Target, alpha-ribazole phosphatase from Pseudonocardiaceae: MRTYLVRHARTRLSASYRVNGDPSVPVALDDVGIKQCAQLSERALWLKAVNVCVTSRFARAAQTADLLLGDTKTVRKIDHRLDEIRYGDFEGCEWRTYGAWLGEHGPAAVPPGADESWLMAADRLLAGLGSCLAYPSPRLVVGHGILVSLVQALLDGVESLACDALPEAPYVSPIVLPDDVLAEVVDRGRKLTRQPGHQ

Starting design, an 83-residue minibinder: MSEAAKKFLKYFTKEELKEIENNGELRIYAKYVIELFEAVIKQGDKEKLAKMNELVAKFSEALKKKDFDALDALYEEMQDVKQ

Modelled complex:
């Protein structure tokens, strides 16, 4: 029993390192993003066997799922807990601008105009990922860069969540999570979000 | 039944074939490997076919073990042989 986690494919905003956490902003995949989906879909046999696909509310996540799954009869679900972090007044800014603010104020601070901190978003994202265990396996989860980077860091055995320098997750590059690994990653990650800044 | 299908099914006992038929995921994996194998047979390239035969044998062993990491990697390798 297993889950495949992918970041949505490339968009014009993500290609220019601009942040977007507002699902009402229509950002589609760019031509490179469409090709990324085609390349994975052509080579990945496991995509043919996926029973359930869970996405965020974002158009780019839905479009990625559409291109990866094609005409398959895969069940589609939306989970708002998988939504990208809400950036508040940083919406549309370069990631470096948000990252500098985050480094200065720390991961527990809520950005101006936002309703969640980085730690609150990390906890929410991990809860959304963990809830996917209730669906029939194999599962595809199409999420955003922060979740994929979080999961990779947790798999690498990090003892604290160093939020301000997480590298951008690769597009449409699956992380394979057996059920027991997914459950452990979510449990440990959520505990770390409650103990910030201690090294 | 295609030549690829006949050769692939010979790797399995009757009980193993029954398990594959009763498991939708295993059945999908078998279907796509057989299609890829048939495509290589039709190319008529002896070197490609020799390599494909080796990969199909490994794939059949991974399928019996339900080793999906190995199955996914082998399938990509088989696609490289076809190209």
């Amino acid at each position: 029993m297993r889950t495949y986690l992918v970041r949505h494919a490339r968009t014009r905003l993500s290609a220019s390192y601009r942040v977007n956490g507002d699902p009402s902003v229509p950002v589609a995949l760019d031509d490179v993003g469409i090709k990324q989906c085609a390349q994975l879909s052509e080579r990945a046999l496991w995509l043919k066997a996926v029973n359930v696909c869970v996405t965020s509310r974002f158009a780019r996540a839905a479009q990625t799922a559409d291109l990866l799954l094609g005409d398959t009869k895969t069940v589609r679900k939306i989970d708002h807990r998988l939504d990208e972090i809400r950036y508040g007044d940083f919406e549309g800014c370069e990631w470096r601008t948000y990252g500098a603010w985050l480094g200065e104020h720390g991961p527990a601070a809520v950005p101006p105009g936002a309703d969640e901190s980085w730690l609150m978003a990390a906890d929410r994202l991990l809860a959304g990922l963990g809830s996917c265990l209730a669906y029939p396996s194999p599962r595809l989860v199409v999420g955003h860069g922060i979740l994929v980077s979080l999961v990779q860091a947790l798999l690498d055995g990090v003892e604290s969540l160093a939020c301000d320098a997480l590298p951008e997750a690769p597009y449409v590059s699956p992380i394979v999570l057996p059920d027991d690994v997914l459950a452990e990653v979510v449990d440990r990650g959520r505990k770390l979000t409650r103990q910030p800044g201690h090294q | 039944m295609s030549e690829a299908a006949k050769k692939f099914l010979k790797y399995f006992t009757k009980e193993e074939l029954k398990e594959i038929e009763n498991n939708g995921e295993l059945r999908i994996y078998a279907k796509y490997v057989i299609e890829l194998f048939e495509a290589v047979i039709k190319q008529g390239d002896k070197e490609k076919l020799a390599k494909m035969n080796e990969l199909v044998a490994k794939f059949s062993e991974a399928l019996k073990k339900k080793d999906f990491d190995a199955l996914d990697a082998l399938y990509e390798e088989m696609q490289d042989v076809k190209q």

The site on the target combines a helical stretch (E42, R43, L45, W46, K48 and A49) with the strand residues R2 and Y4 and the loop residue P138. The binder meets it with helix 3, which carries E25, I28, Y29 and Y32, and helix 5, which carries F68, D72, Y75, E76, Q79 and D80. All structures here are computed, and every effect on binding is judged from those models rather than measured. Each step makes one change to the binder's parent sequence, the best design up to that point.

Step 1. Could you tell me whether F68->D is predicted to bind the target more tightly or more loosely than the parent sequence?

Prediction: Far more loosely. The binder's F68, on helix 5, rests against the target's R2, and with aspartate there the complex cannot be modelled reliably. An acid beside an arginine sounds attractive, but the short side chain may be unable to replace the broad face of the ring.

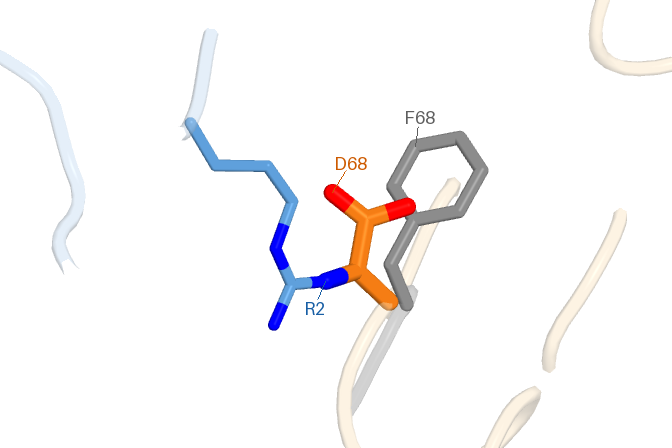
F68->D beside the target's R2, with the old side chain in gray, the new one in orange and target residues in blue. In every panel, a dashed line is a polar contact in that particular model; the description keeps to bonds found in a majority of the models.

Step 2. Would Y32->D be expected to bind more weakly than the parent sequence, or more strongly?

Prediction: Much more weakly, most likely. On helix 3, the binder's Y32 lies against the target's L45 and K48. The variant has no trustworthy placement on the target. Aspartate could complement the lysine's charge, but it probably covers too little surface and makes a poor neighbour for the leucine.

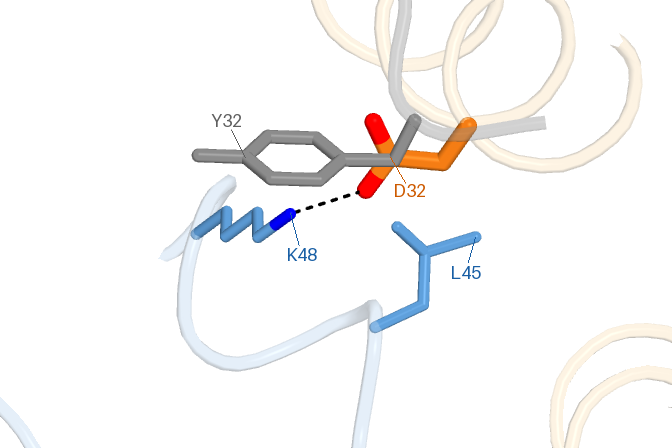
Y32->D with the target's L45 and K48.

Step 3. In which direction does predicted binding move with D72->F?

Prediction: Steeply downward. The binder's D72, on helix 5, hydrogen-bonds to the target's Y4 and touches its W46. Phenylalanine leaves the binding arrangement uncertain. It cannot make that bond, and its ring may be too bulky for a space that holds a small polar group.

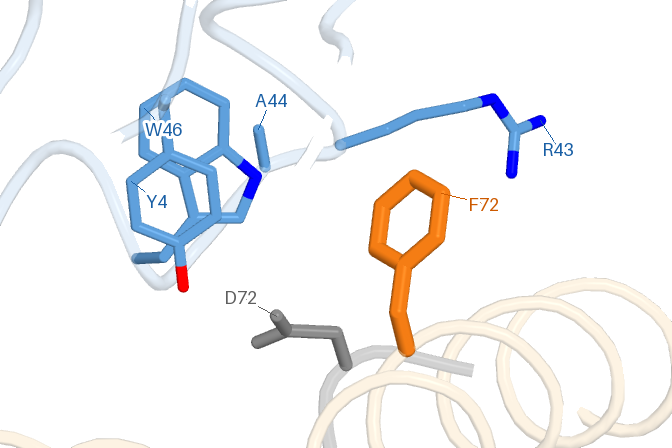
D72->F among the target's Y4, R43, A44 and W46.

Step 4. How would you rate I28->M for predicted affinity: positive, negative or null?

Prediction: Strongly negative, most likely. The binder's I28, on helix 3, sits against the target's K48 and A49, while the methionine variant yields no dependable model of the complex. Both residues are hydrophobic, so shape is the likelier issue: a long, flexible chain replaces a compact one that branches close to the backbone.

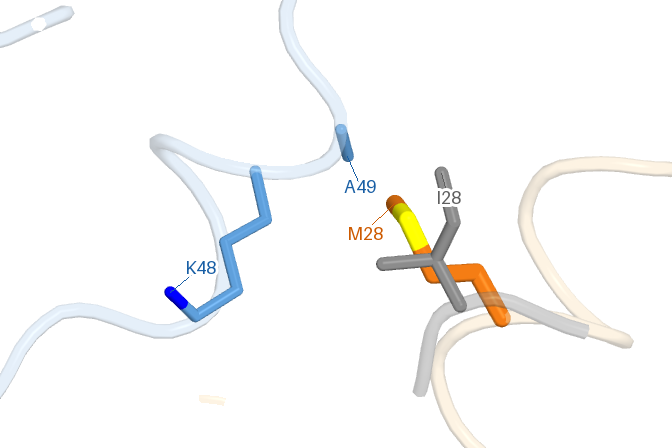
I28->M next to the target's K48 and A49.

Step 5. Can you say whether F68->L should hold the target more tightly or more loosely than the parent sequence in the model?

Prediction: Much more loosely. Leucine replaces the ring that meets the target's R2, and no convincing complex emerges. Hydrophobicity alone seems insufficient here. An arginine's flat, charged end can lie against an aromatic face, which leucine does not offer.

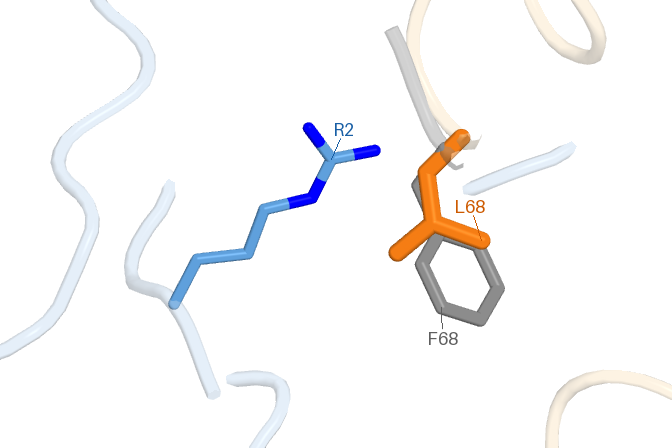
F68->L beside the target's R2.

Step 6. Is the I28->L variant computed to be a weaker binder than the parent sequence, or a stronger one?

Prediction: Weaker, most likely. Leucine touches the target's K48 and A49 just as isoleucine does, so the contacts do not explain the drop. Together with the methionine result, it suggests that the position of isoleucine's branch matters to the fit.

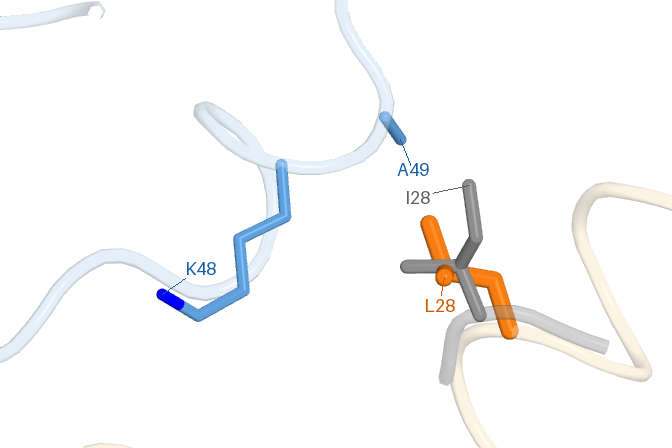
I28->L next to the target's K48 and A49.

Step 7. Which way does modelled binding go with F68->Q?

Prediction: Nowhere; it stays about level. Glutamine keeps the contact with the target's R2. Elsewhere, the binder's E25 and Y29 pick up the target's A49, and the binder's F59 reaches the target's L45. In exchange, the binder's Y32 loses the target's L45, and its D72 loses the hydrogen bond to the target's Y4. Glutamine is longer than aspartate or leucine and ends in a flat amide, which may let it stand in for the ring. With no gain overall, the parent sequence keeps F68.

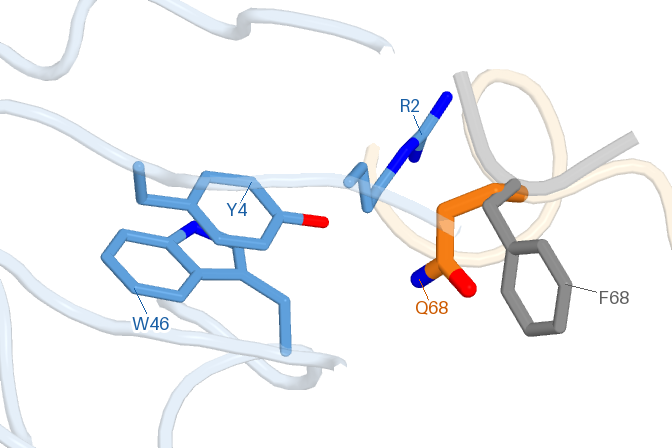
F68->Q with the target's R2, Y4 and W46.

Step 8. Is Y75->L positive, negative or null for expected affinity?

Prediction: Very negative, most likely. The binder's Y75, on helix 5, leans on the target's L45, and the leucine variant cannot be placed with confidence. Two leucines can pack well together, so the trouble may be the loss of tyrosine's reach and broad ring.

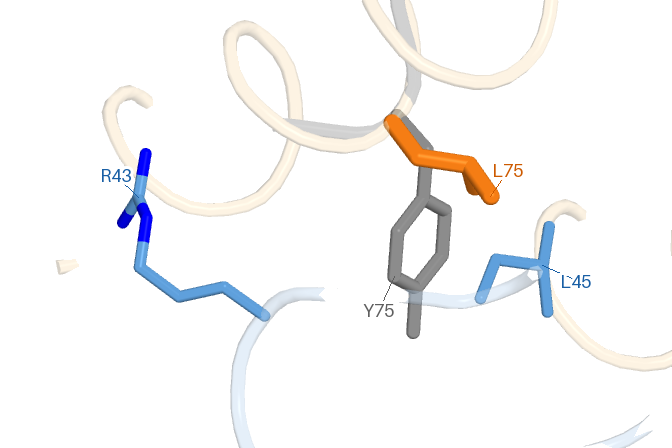
Y75->L near the target's R43 and L45, with the variant laid onto the earlier design's pose.

Step 9. Would you tell me whether F68->W is modelled as binding more tightly or more loosely than the parent sequence?

Prediction: Neither; it binds about as well. Tryptophan rests on the target's R2 as phenylalanine does, and the larger ring adds no new partner. The residues that suit this position all have a flat group and enough length, which may be what the arginine needs. F68 stays.

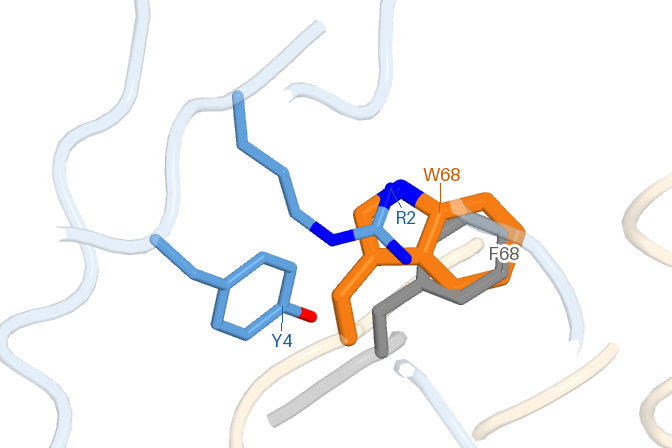
F68->W with the target's R2 and Y4.

Step 10. Would E25->L weaken or strengthen predicted binding relative to the parent sequence?

Prediction: Weaken it, most likely. The binder's E25, on helix 3, forms a salt bridge with the target's R2 and touches its P138. Leucine keeps only the proline contact. The binder's D69 takes up a salt bridge with that arginine, while the target's R43 gains the binder's Y75 and loses its Q79. The replacement bridge apparently does not make up for the original.

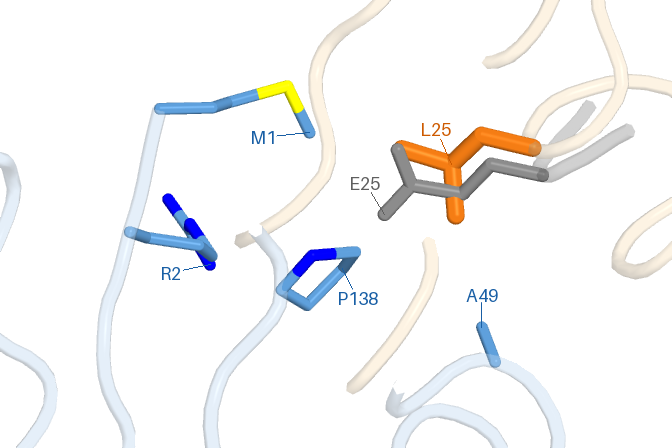
E25->L among the target's M1, R2, A49 and P138.

Step 11. Where does computed binding head with Y32->Q?

Prediction: Downward. Glutamine still touches the target's L45 and K48, and even adds a hydrogen bond to the lysine. A bond to an exposed lysine competes with water, however, and may be worth less than the cover a ring provides. That reading also fits the larger drop with the smaller aspartate.

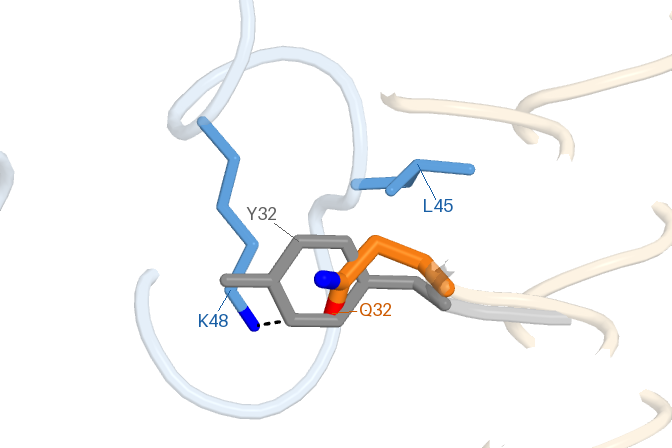
Y32->Q with the target's L45 and K48.

Step 12. What rating does Y29->V earn for predicted affinity: positive, negative or null?

Prediction: Negative, most likely. On helix 3, the binder's Y29 spans the target's L45 and W46, whereas valine reaches only L45. The binder's F59 also comes onto that leucine, but its D72 loses the hydrogen bond to the target's Y4, and its Q79 no longer rests on the target's R43. Valine seems too small to fill the tyrosine's place.

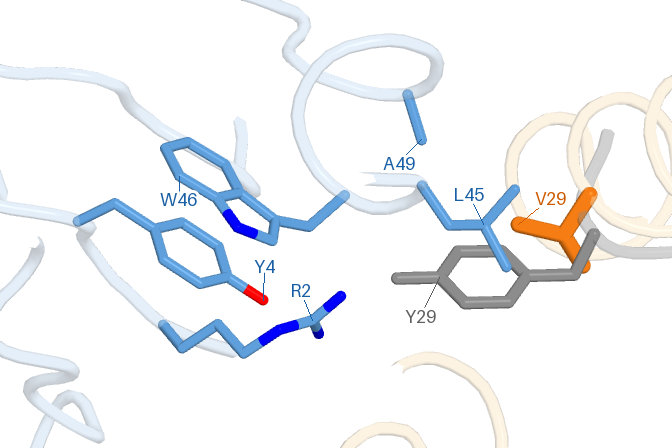
Y29->V among the target's R2, Y4, L45, W46 and A49.

Step 13. Could you say whether Q79->I is expected to bind more tightly or more loosely than the parent sequence?

Prediction: More tightly. The binder's Q79, on helix 5, hydrogen-bonds to the backbone of the target's E42 and lies against its R43. Isoleucine keeps only the arginine contact, and a backbone hydrogen bond between the binder's E76 and the target's R43 also disappears. The contacts alone do not account for the gain, though a nonpolar side chain may suit the arginine's hydrocarbon stem. I79 joins the parent sequence.

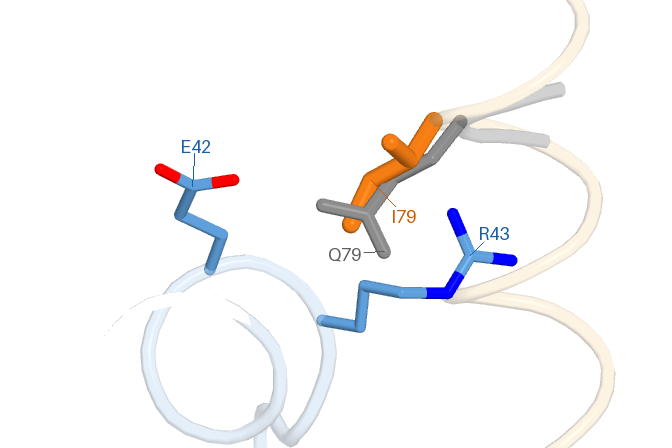
Q79->I beside the target's E42 and R43.

Step 14. Does the model make D69->I a weaker binder than the parent sequence, or a stronger one?

Prediction: Stronger, most likely. The binder's D69, on helix 5, only grazes V176, a strand residue of the target. Isoleucine settles against it. Replacing a charge beside a valine with a nonpolar side chain plausibly extends the hydrophobic interface. I69 is carried forward along with I79.

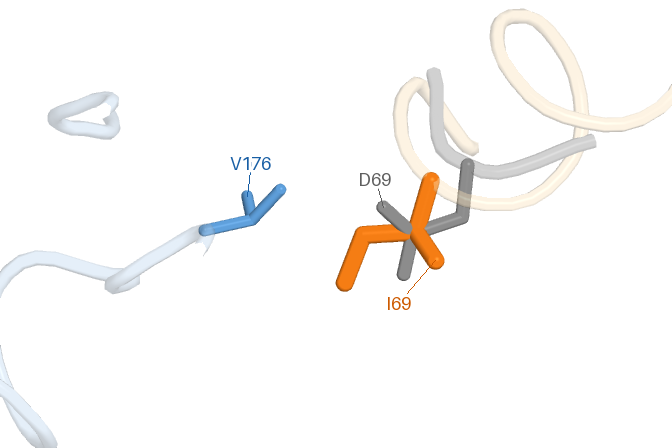
D69->I next to the target's V176.

Step 15. In which direction does expected binding shift with Y75->R?

Prediction: Sharply downward. In the current parent sequence, Y75 touches both R43 and L45 of the target. With arginine, the model finds no reliable way to seat the binder. Arginine has length, but it brings a positive charge near the target's R43 and, like leucine, lacks the aromatic ring this position appears to need.

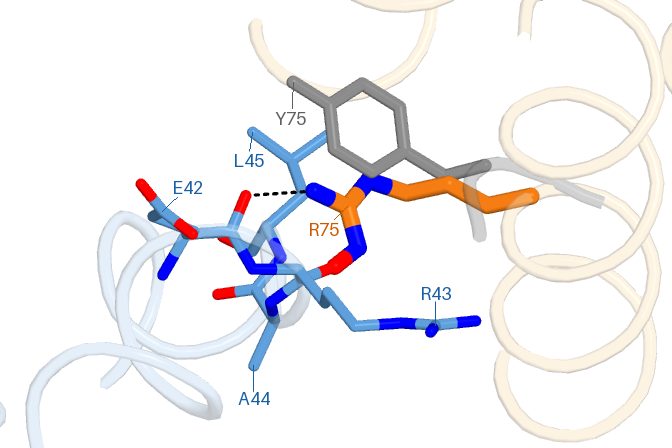
Y75->R among the target's E42, R43, A44 and L45.

The best design overall carries D69->I/Q79->I and is predicted to bind far better than the starting design, with a confidently modelled interface.

Final sequence: MSEAAKKFLKYFTKEELKEIENNGELRIYAKYVIELFEAVIKQGDKEKLAKMNELVAKFSEALKKKDFIALDALYEEMIDVKQ

In this model, the binder's Y29 also hydrogen-bonds to the target's R2, and the binder's E76 joins its D80 in forming salt bridges with the target's R43. The binder's I79 is no longer among the clear contacts, so its benefit may be indirect.

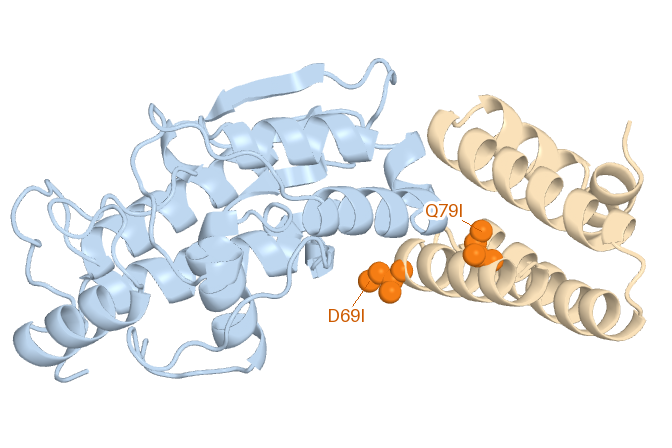
The whole final complex, with the target in pale blue, the binder in pale orange and the side chains that differ from the start as orange spheres.

For this target, the predictions favor tyrosines at binder positions 29, 32 and 75, surrounding the target's L45 and reaching its W46, K48 and R43. They favor isoleucine at binder position 28 against the target's K48 and A49, at 69 against its V176, and at 79. The target's R2 is best served by glutamate at binder position 25 and a flat group at 68, where phenylalanine, tryptophan and glutamine do about equally well. Aspartate at binder position 72 suits the target's Y4 and W46, and the acids at 76 and 80, though never varied, pair with its R43.

The predictions argue against trading those tyrosines for smaller or charged residues, putting leucine or methionine at binder position 28, and using aspartate or leucine at 68. They also discourage a bulky ring at 72 and the loss of the acid at 25. In these models, a well-fitted side chain tends to matter more than an extra hydrogen bond or a promising charge.